# Mutations in an antibody Fv designed against hemerythrin subunit 2

The target was hemerythrin subunit 2, from Annelida.

Target sequence: MGFPIPDPYVWDPSFRIFYSIIDDEHKTLFNGIFHLGHDDSADNLAELRRCTGKHFLNEQVLMQDSQYAGYAEHVRAHDGFIHQLDNWHGDVKWAKNWLVNHIKTIDFKYKGKI

Starting Fv: VH: DVQLQESGPSLVKPSQTLSLTCSVTGDSITKGLYSWIRKFPGNRLEYMGYVSFSGNTLYNPSLKSRISITRDTSKNQYYLDLNSVTTEDTATYYCANDIIQYWGQGTLVTVSA VL: DIVLTQSPATLSVTPGNSVSLSCRASQSVLMSLHWYQQKSHESPRLLIKYASFRESGIPSRFRGRGRGTRFRLSINSVETEDFGMYFCQQVYRRVYTFGGGTKLEIK

All structures and changes in binding described here were computed, and none was measured.

## Trial 1: H:Ser52Pro

For the H:Ser52Pro variant, predicted affinity fell steeply relative to the parent sequence, the best design so far. (H: and L: mark the antibody's heavy and light chains, each numbered sequentially; unprefixed residues are the target's.) H:Ser52, in CDR-H2, had only grazed Asp65, and the variant could not be placed reliably on the target. Proline lacks both a hydroxyl and a backbone NH, and may have distorted the loop. The starting sequence remained the parent.

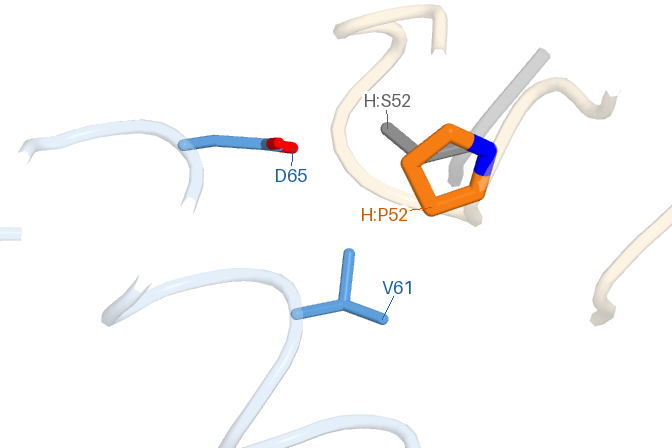
H:Ser52Pro overlaid on the parent pose near Val61 and Asp65, with the old side chain gray, the new one orange and target residues blue. In every panel, a dashed line is a polar contact in that particular model; the text follows the consensus of the predictions, so the two can differ.

## Trial 2: H:Tyr50Thr

The prediction for H:Tyr50Thr was that binding went far down. H:Tyr50, also in CDR-H2, had rested against Val61, whereas the variant had no dependable pose. Threonine was probably too short to cover that hydrophobic side chain, and the tyrosine stayed.

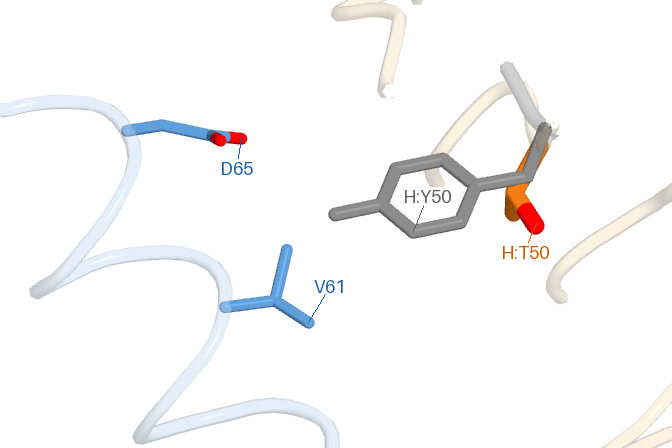
H:Tyr50Thr overlaid on the parent pose, with Val61 and Asp65.

## Trial 3: L:Leu30Asn

Against the parent sequence, L:Leu30Asn was predicted to make a much poorer binder. L:Leu30, in CDR-L1, had made only marginal contact with Asp79, and no convincing complex emerged with asparagine. So light a contact did not explain the loss, although a nonpolar side chain may matter here. The mutation was dropped.

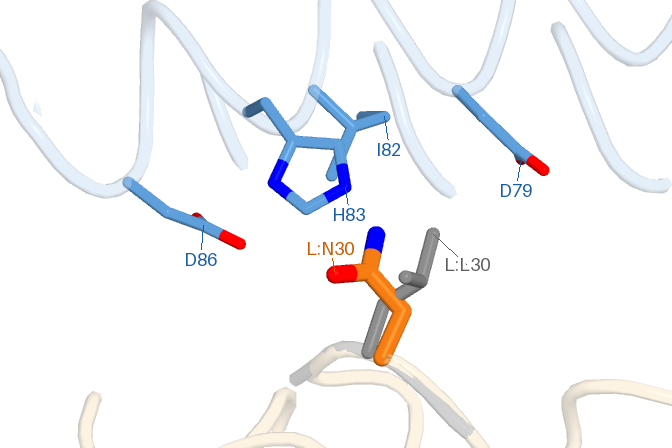
L:Leu30Asn overlaid on the parent pose, with Asp79, Ile82, His83 and Asp86.

## Trial 4: L:Phe53Leu

L:Phe53Leu was flagged for a possible affinity loss, predicted to be large. The ring of L:Phe53, in CDR-L2, had lain against Arg49, while the leucine variant's position was uncertain. An aromatic face offers arginine a flat, polarizable surface that leucine presumably could not replace. The parent was kept.

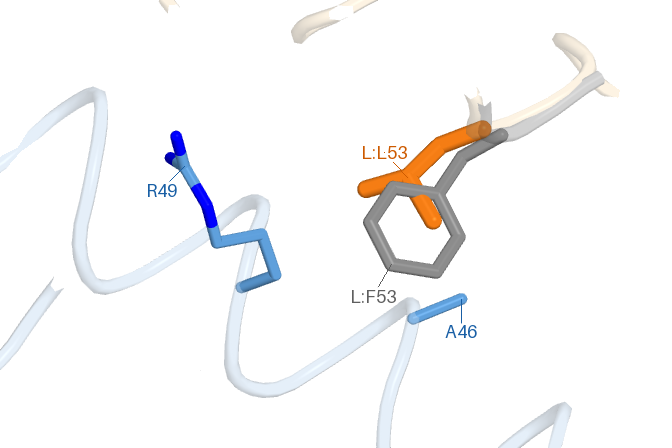
L:Phe53Leu overlaid on the parent pose, with Ala46 and Arg49.

## Trial 5: H:Tyr50Trp

The modelled grip of the H:Tyr50Trp variant loosened greatly. Tyrosine's contact with Val61 gave way to an unreliable pose. Since both a smaller and a larger replacement had failed, the site seemed to require tyrosine's particular shape, or its hydroxyl at that reach. Tyrosine was retained.

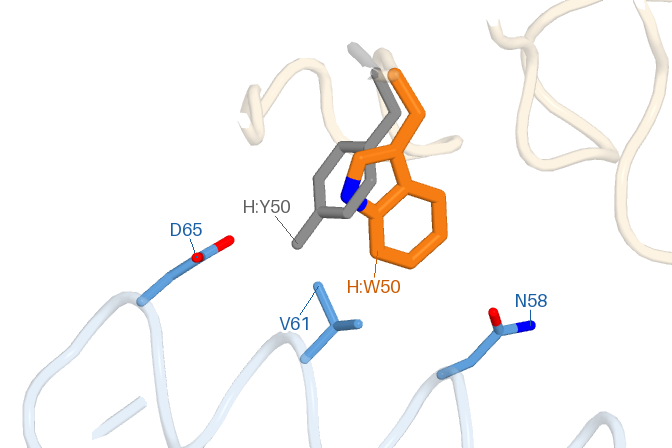
H:Tyr50Trp overlaid on the parent pose, with Asn58, Val61 and Asp65.

## Trial 6: L:Leu30Glu

For the L:Leu30Glu variant, predicted affinity fell relative to the parent sequence. Where leucine had brushed Asp79, glutamate packed against Val75 and formed a salt bridge with Arg76, and elsewhere L:Val91 gained a backbone hydrogen bond to Gln64. However, the new carboxylate also lay close to the negatively charged Asp79. Repulsion, together with the cost of stripping water from a polar group, may have outweighed the gains; the latter cost would also fit the asparagine result. Leucine stayed.

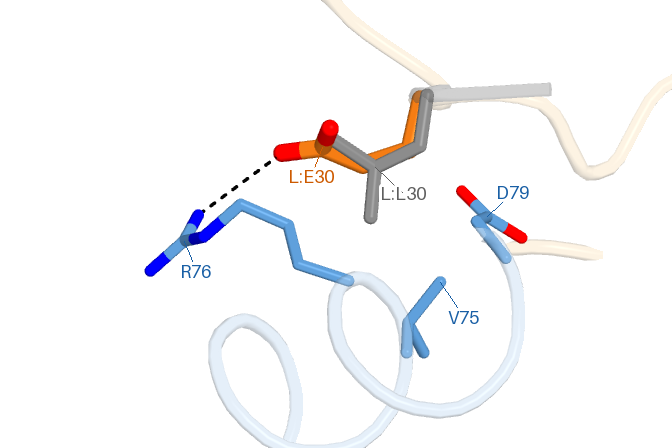
L:Leu30Glu near Val75, Arg76 and Asp79, with the parent overlaid on the variant's pose.

## Trial 7: L:Tyr50Glu

For L:Tyr50Glu, the computed verdict was a sharp drop in binding. L:Tyr50, in CDR-L2, had lain over Gly53, and the variant found no settled position. Glycine leaves a flat patch on a helix, which a ring probably covered far better than a flexible, charged side chain could. The mutation was discarded.

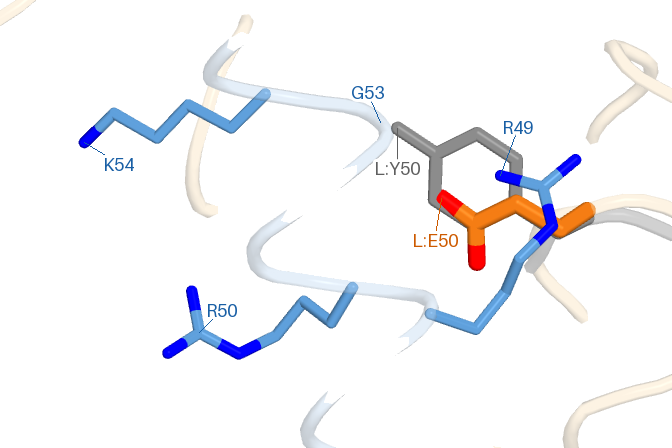
L:Tyr50Glu overlaid on the parent pose, with Arg49, Arg50, Gly53 and Lys54.

## Trial 8: H:Leu33Pro

Compared with the parent sequence, H:Leu33Pro was predicted to leave a far weaker binder. H:Leu33, in CDR-H1, had packed against Val61, but the proline variant yielded no trustworthy complex. Proline's ring folds back onto the backbone, so it may have withdrawn that contact and strained the loop. The parent was unchanged.

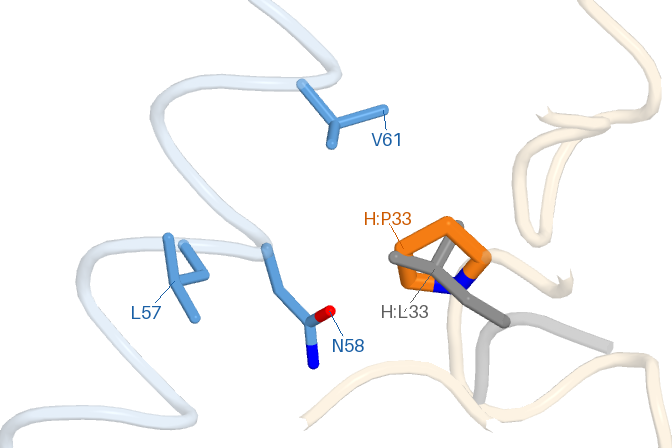
H:Leu33Pro, with Leu57, Asn58 and Val61.

## Trial 9: H:Leu33Ala

H:Leu33Ala raised a flag for a large predicted loss of affinity. Again, the contact with Val61 gave way to an uncertain pose. Alanine is easy on the backbone, so this result pointed to the side chain itself: a methyl group apparently supplied too little hydrophobic surface. It was not carried forward.

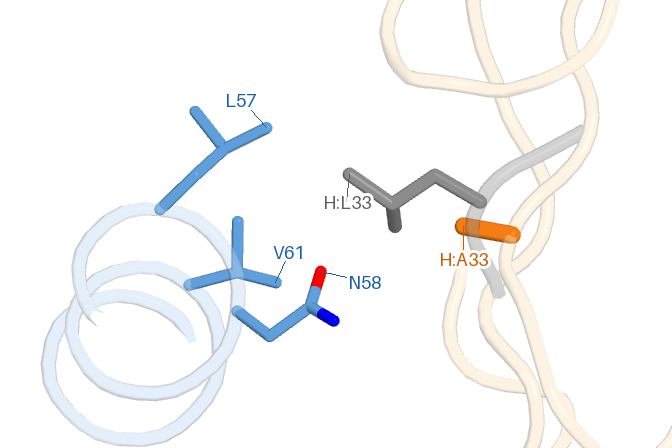
H:Leu33Ala overlaid on the parent pose, with Leu57, Asn58 and Val61.

## Trial 10: H:Ser54Gln

The predicted grip of the H:Ser54Gln variant tightened. H:Ser54, in CDR-H2, had made no consistent contact, whereas the longer glutamine just reached Tyr19 and Leu62. Elsewhere, L:Ser32 gained a hydrogen bond to Gln60, and L:Lys49 settled against Gly53. The benefit may have come from the added reach, from a small shift of the whole interface, or from both. This variant became the parent sequence.

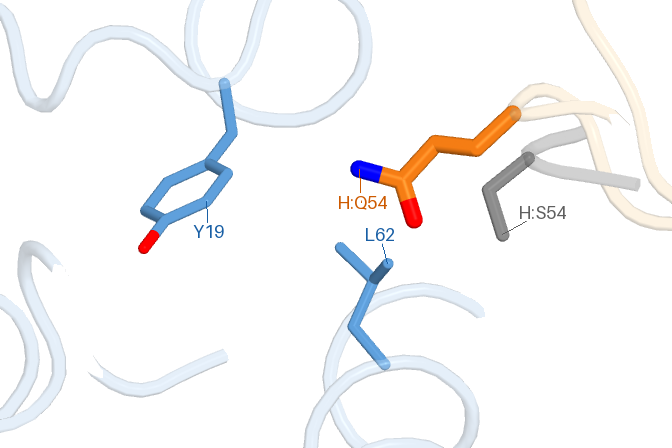
H:Ser54Gln, with Tyr19 and Leu62.

## Trial 11: L:Phe53Trp

For the L:Phe53Trp variant, predicted affinity rose above that of the new parent. There, phenylalanine had contacted Arg49, Thr52, Ile82 and Leu85. Tryptophan kept these partners, extended to Asp86 and formed a hydrogen bond to the backbone of Ile82. Its broader ring and NH donor evidently compensated for losses elsewhere: the hydrogen bond from L:Ser32 to Gln60, and the packing of L:Lys49 on Gly53 and L:Tyr50 on Phe56. The mutation joined the parent sequence.

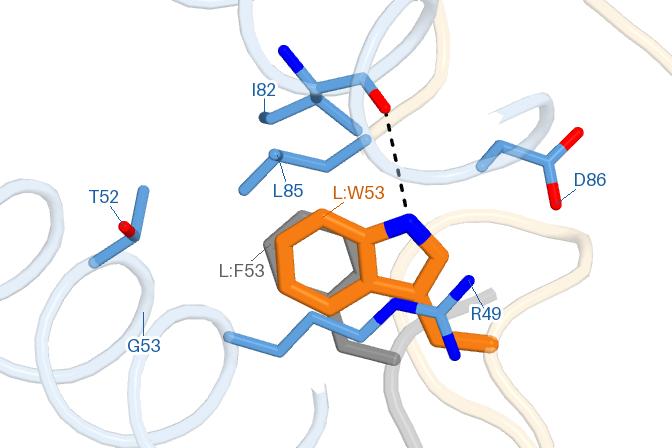
L:Phe53Trp, with Arg49, Thr52, Gly53, Ile82, Leu85 and Asp86.

## Trial 12: H:Leu33Val

The call for H:Leu33Val was that predicted binding went up. Valine packed against Val61 as leucine had, and L:Val91 gained contact with Leu57. Shorter than leucine but still branched, valine may have let the surfaces settle closer while keeping the packing that alanine and proline could not provide. It was adopted into the parent.

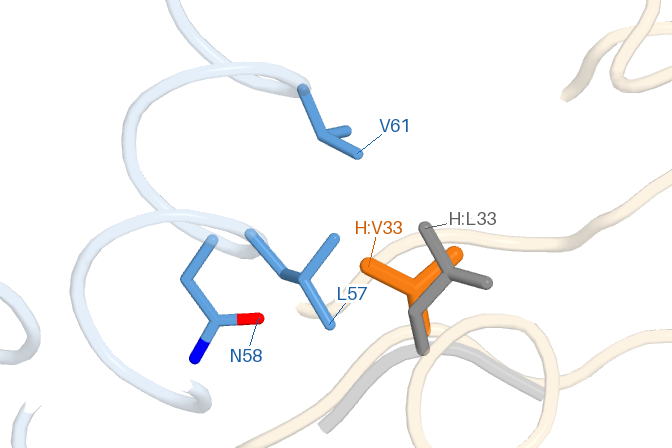
H:Leu33Val, with Leu57, Asn58 and Val61.

## Trial 13: L:Trp53Phe

Against the parent sequence, the reversion L:Trp53Phe was predicted to give a poorer binder. Phenylalanine still met Arg49, Thr52, Ile82 and Leu85, but lost the contact with Asp86 and the hydrogen bond to Ile82. The backbone hydrogen bond between L:Tyr92 and Gln64 also disappeared. Tryptophan's advantage thus held with H:Val33 present, although the shares of ring size and hydrogen bonding could not be separated. Tryptophan remained.

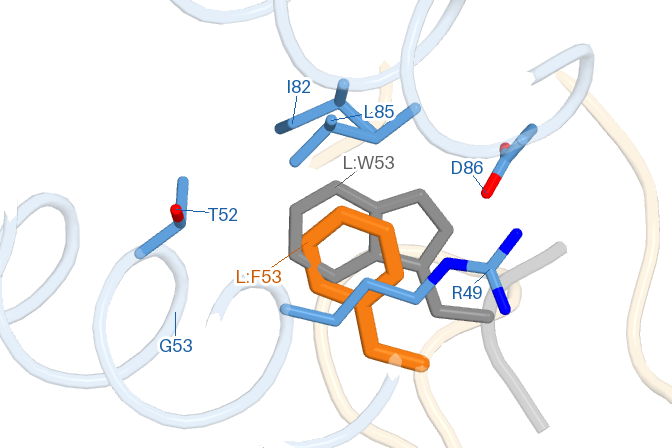
L:Trp53Phe, with Arg49, Thr52, Gly53, Ile82, Leu85 and Asp86.

## Trial 14: L:Arg93Leu

L:Arg93Leu was flagged as possibly neutral, with little change in predicted affinity. L:Arg93, in CDR-L3, had skimmed Gln64, Tyr71 and Ala72, whereas leucine packed against Tyr71. Exchanging several loose contacts for a closer one seemed an even trade, suggesting that the charge mattered little. The parent kept arginine.

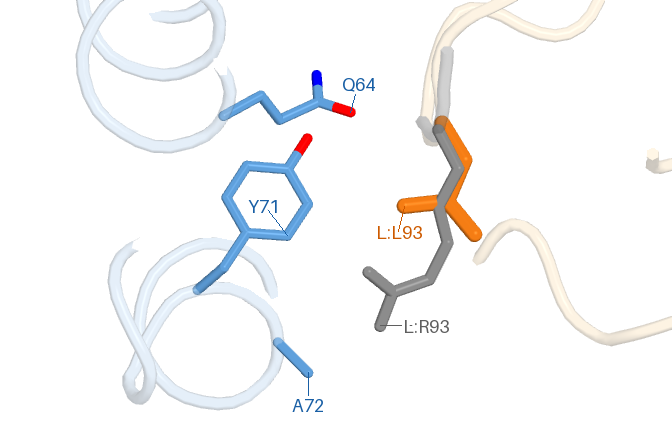
L:Arg93Leu, with Gln64, Tyr71 and Ala72.

## Trial 15: H:Phe53Leu

The modelled grip of the H:Phe53Leu variant neither tightened nor loosened appreciably. Both side chains at this CDR-H2 position packed against Ile21, Asn58 and Leu62, and in the variant H:Ser52 gained a hydrogen bond to Asp65. This largely aliphatic patch appeared to accept hydrophobic bulk with or without a ring, unlike the Arg49 site facing the light chain. Phenylalanine was retained.

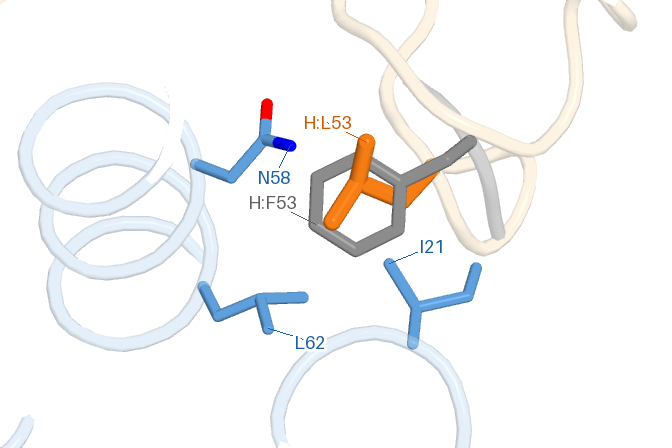
H:Phe53Leu, with Ile21, Asn58 and Leu62.

## The resulting design

The best design carried H:Leu33Val, H:Ser54Gln and L:Phe53Trp. It was predicted to bind far better than the starting Fv, with a confidently modelled interface.

Final Fv: VH: DVQLQESGPSLVKPSQTLSLTCSVTGDSITKGVYSWIRKFPGNRLEYMGYVSFQGNTLYNPSLKSRISITRDTSKNQYYLDLNSVTTEDTATYYCANDIIQYWGQGTLVTVSA VL: DIVLTQSPATLSVTPGNSVSLSCRASQSVLMSLHWYQQKSHESPRLLIKYASWRESGIPSRFRGRGRGTRFRLSINSVETEDFGMYFCQQVYRRVYTFGGGTKLEIK

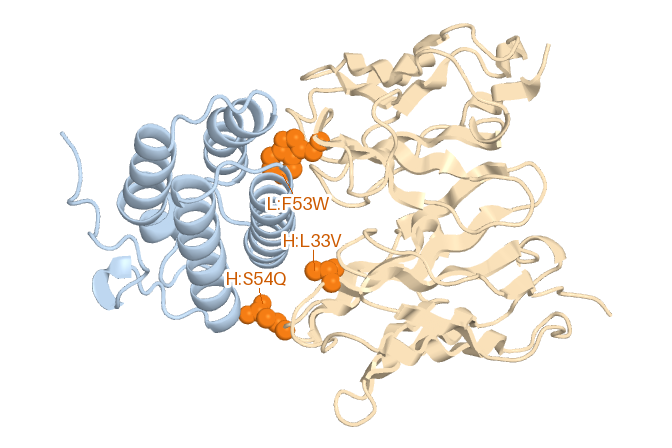
The final complex, with the target pale blue, the binder pale orange and side chains that differ from the start as orange spheres.

## What the target asks of a binder

The predictions favored close, shape-matched packing across a mostly helical surface. Val61 was best served by the compact, branched H:Val33 together with H:Tyr50, which also hydrogen-bonded to Asp65 in the final model. Nearby, the Ile21 and Leu62 patch accepted phenylalanine or leucine at H:53, and the longer glutamine was preferred to serine at H:54.

On the light chain, the predictions favored aromatic rings: L:Tyr50 over Gly53, and L:Trp53 between Arg49 and Ile82, where it could also donate a hydrogen bond. Leucine was preferred at L:30, against Val75 and Arg76, while L:93 tolerated arginine or leucine.

Salt bridges joined H:Asp98 to Lys54, L:Arg94 to Asp65 and the framework residue L:Arg67 to Asp79, and CDR-L3 hydrogen-bonded to Gln60, Gln64 and Tyr71. The residues making these bonds were never mutated, so their individual worth remained untested.

The predictions disfavored proline at H:33 or H:52, alanine at H:33, threonine or tryptophan at H:50, and loss of the ring at L:50 or L:53. They also disfavored asparagine or glutamate at L:30, where even a new salt bridge came at the price of a like charge beside Asp79.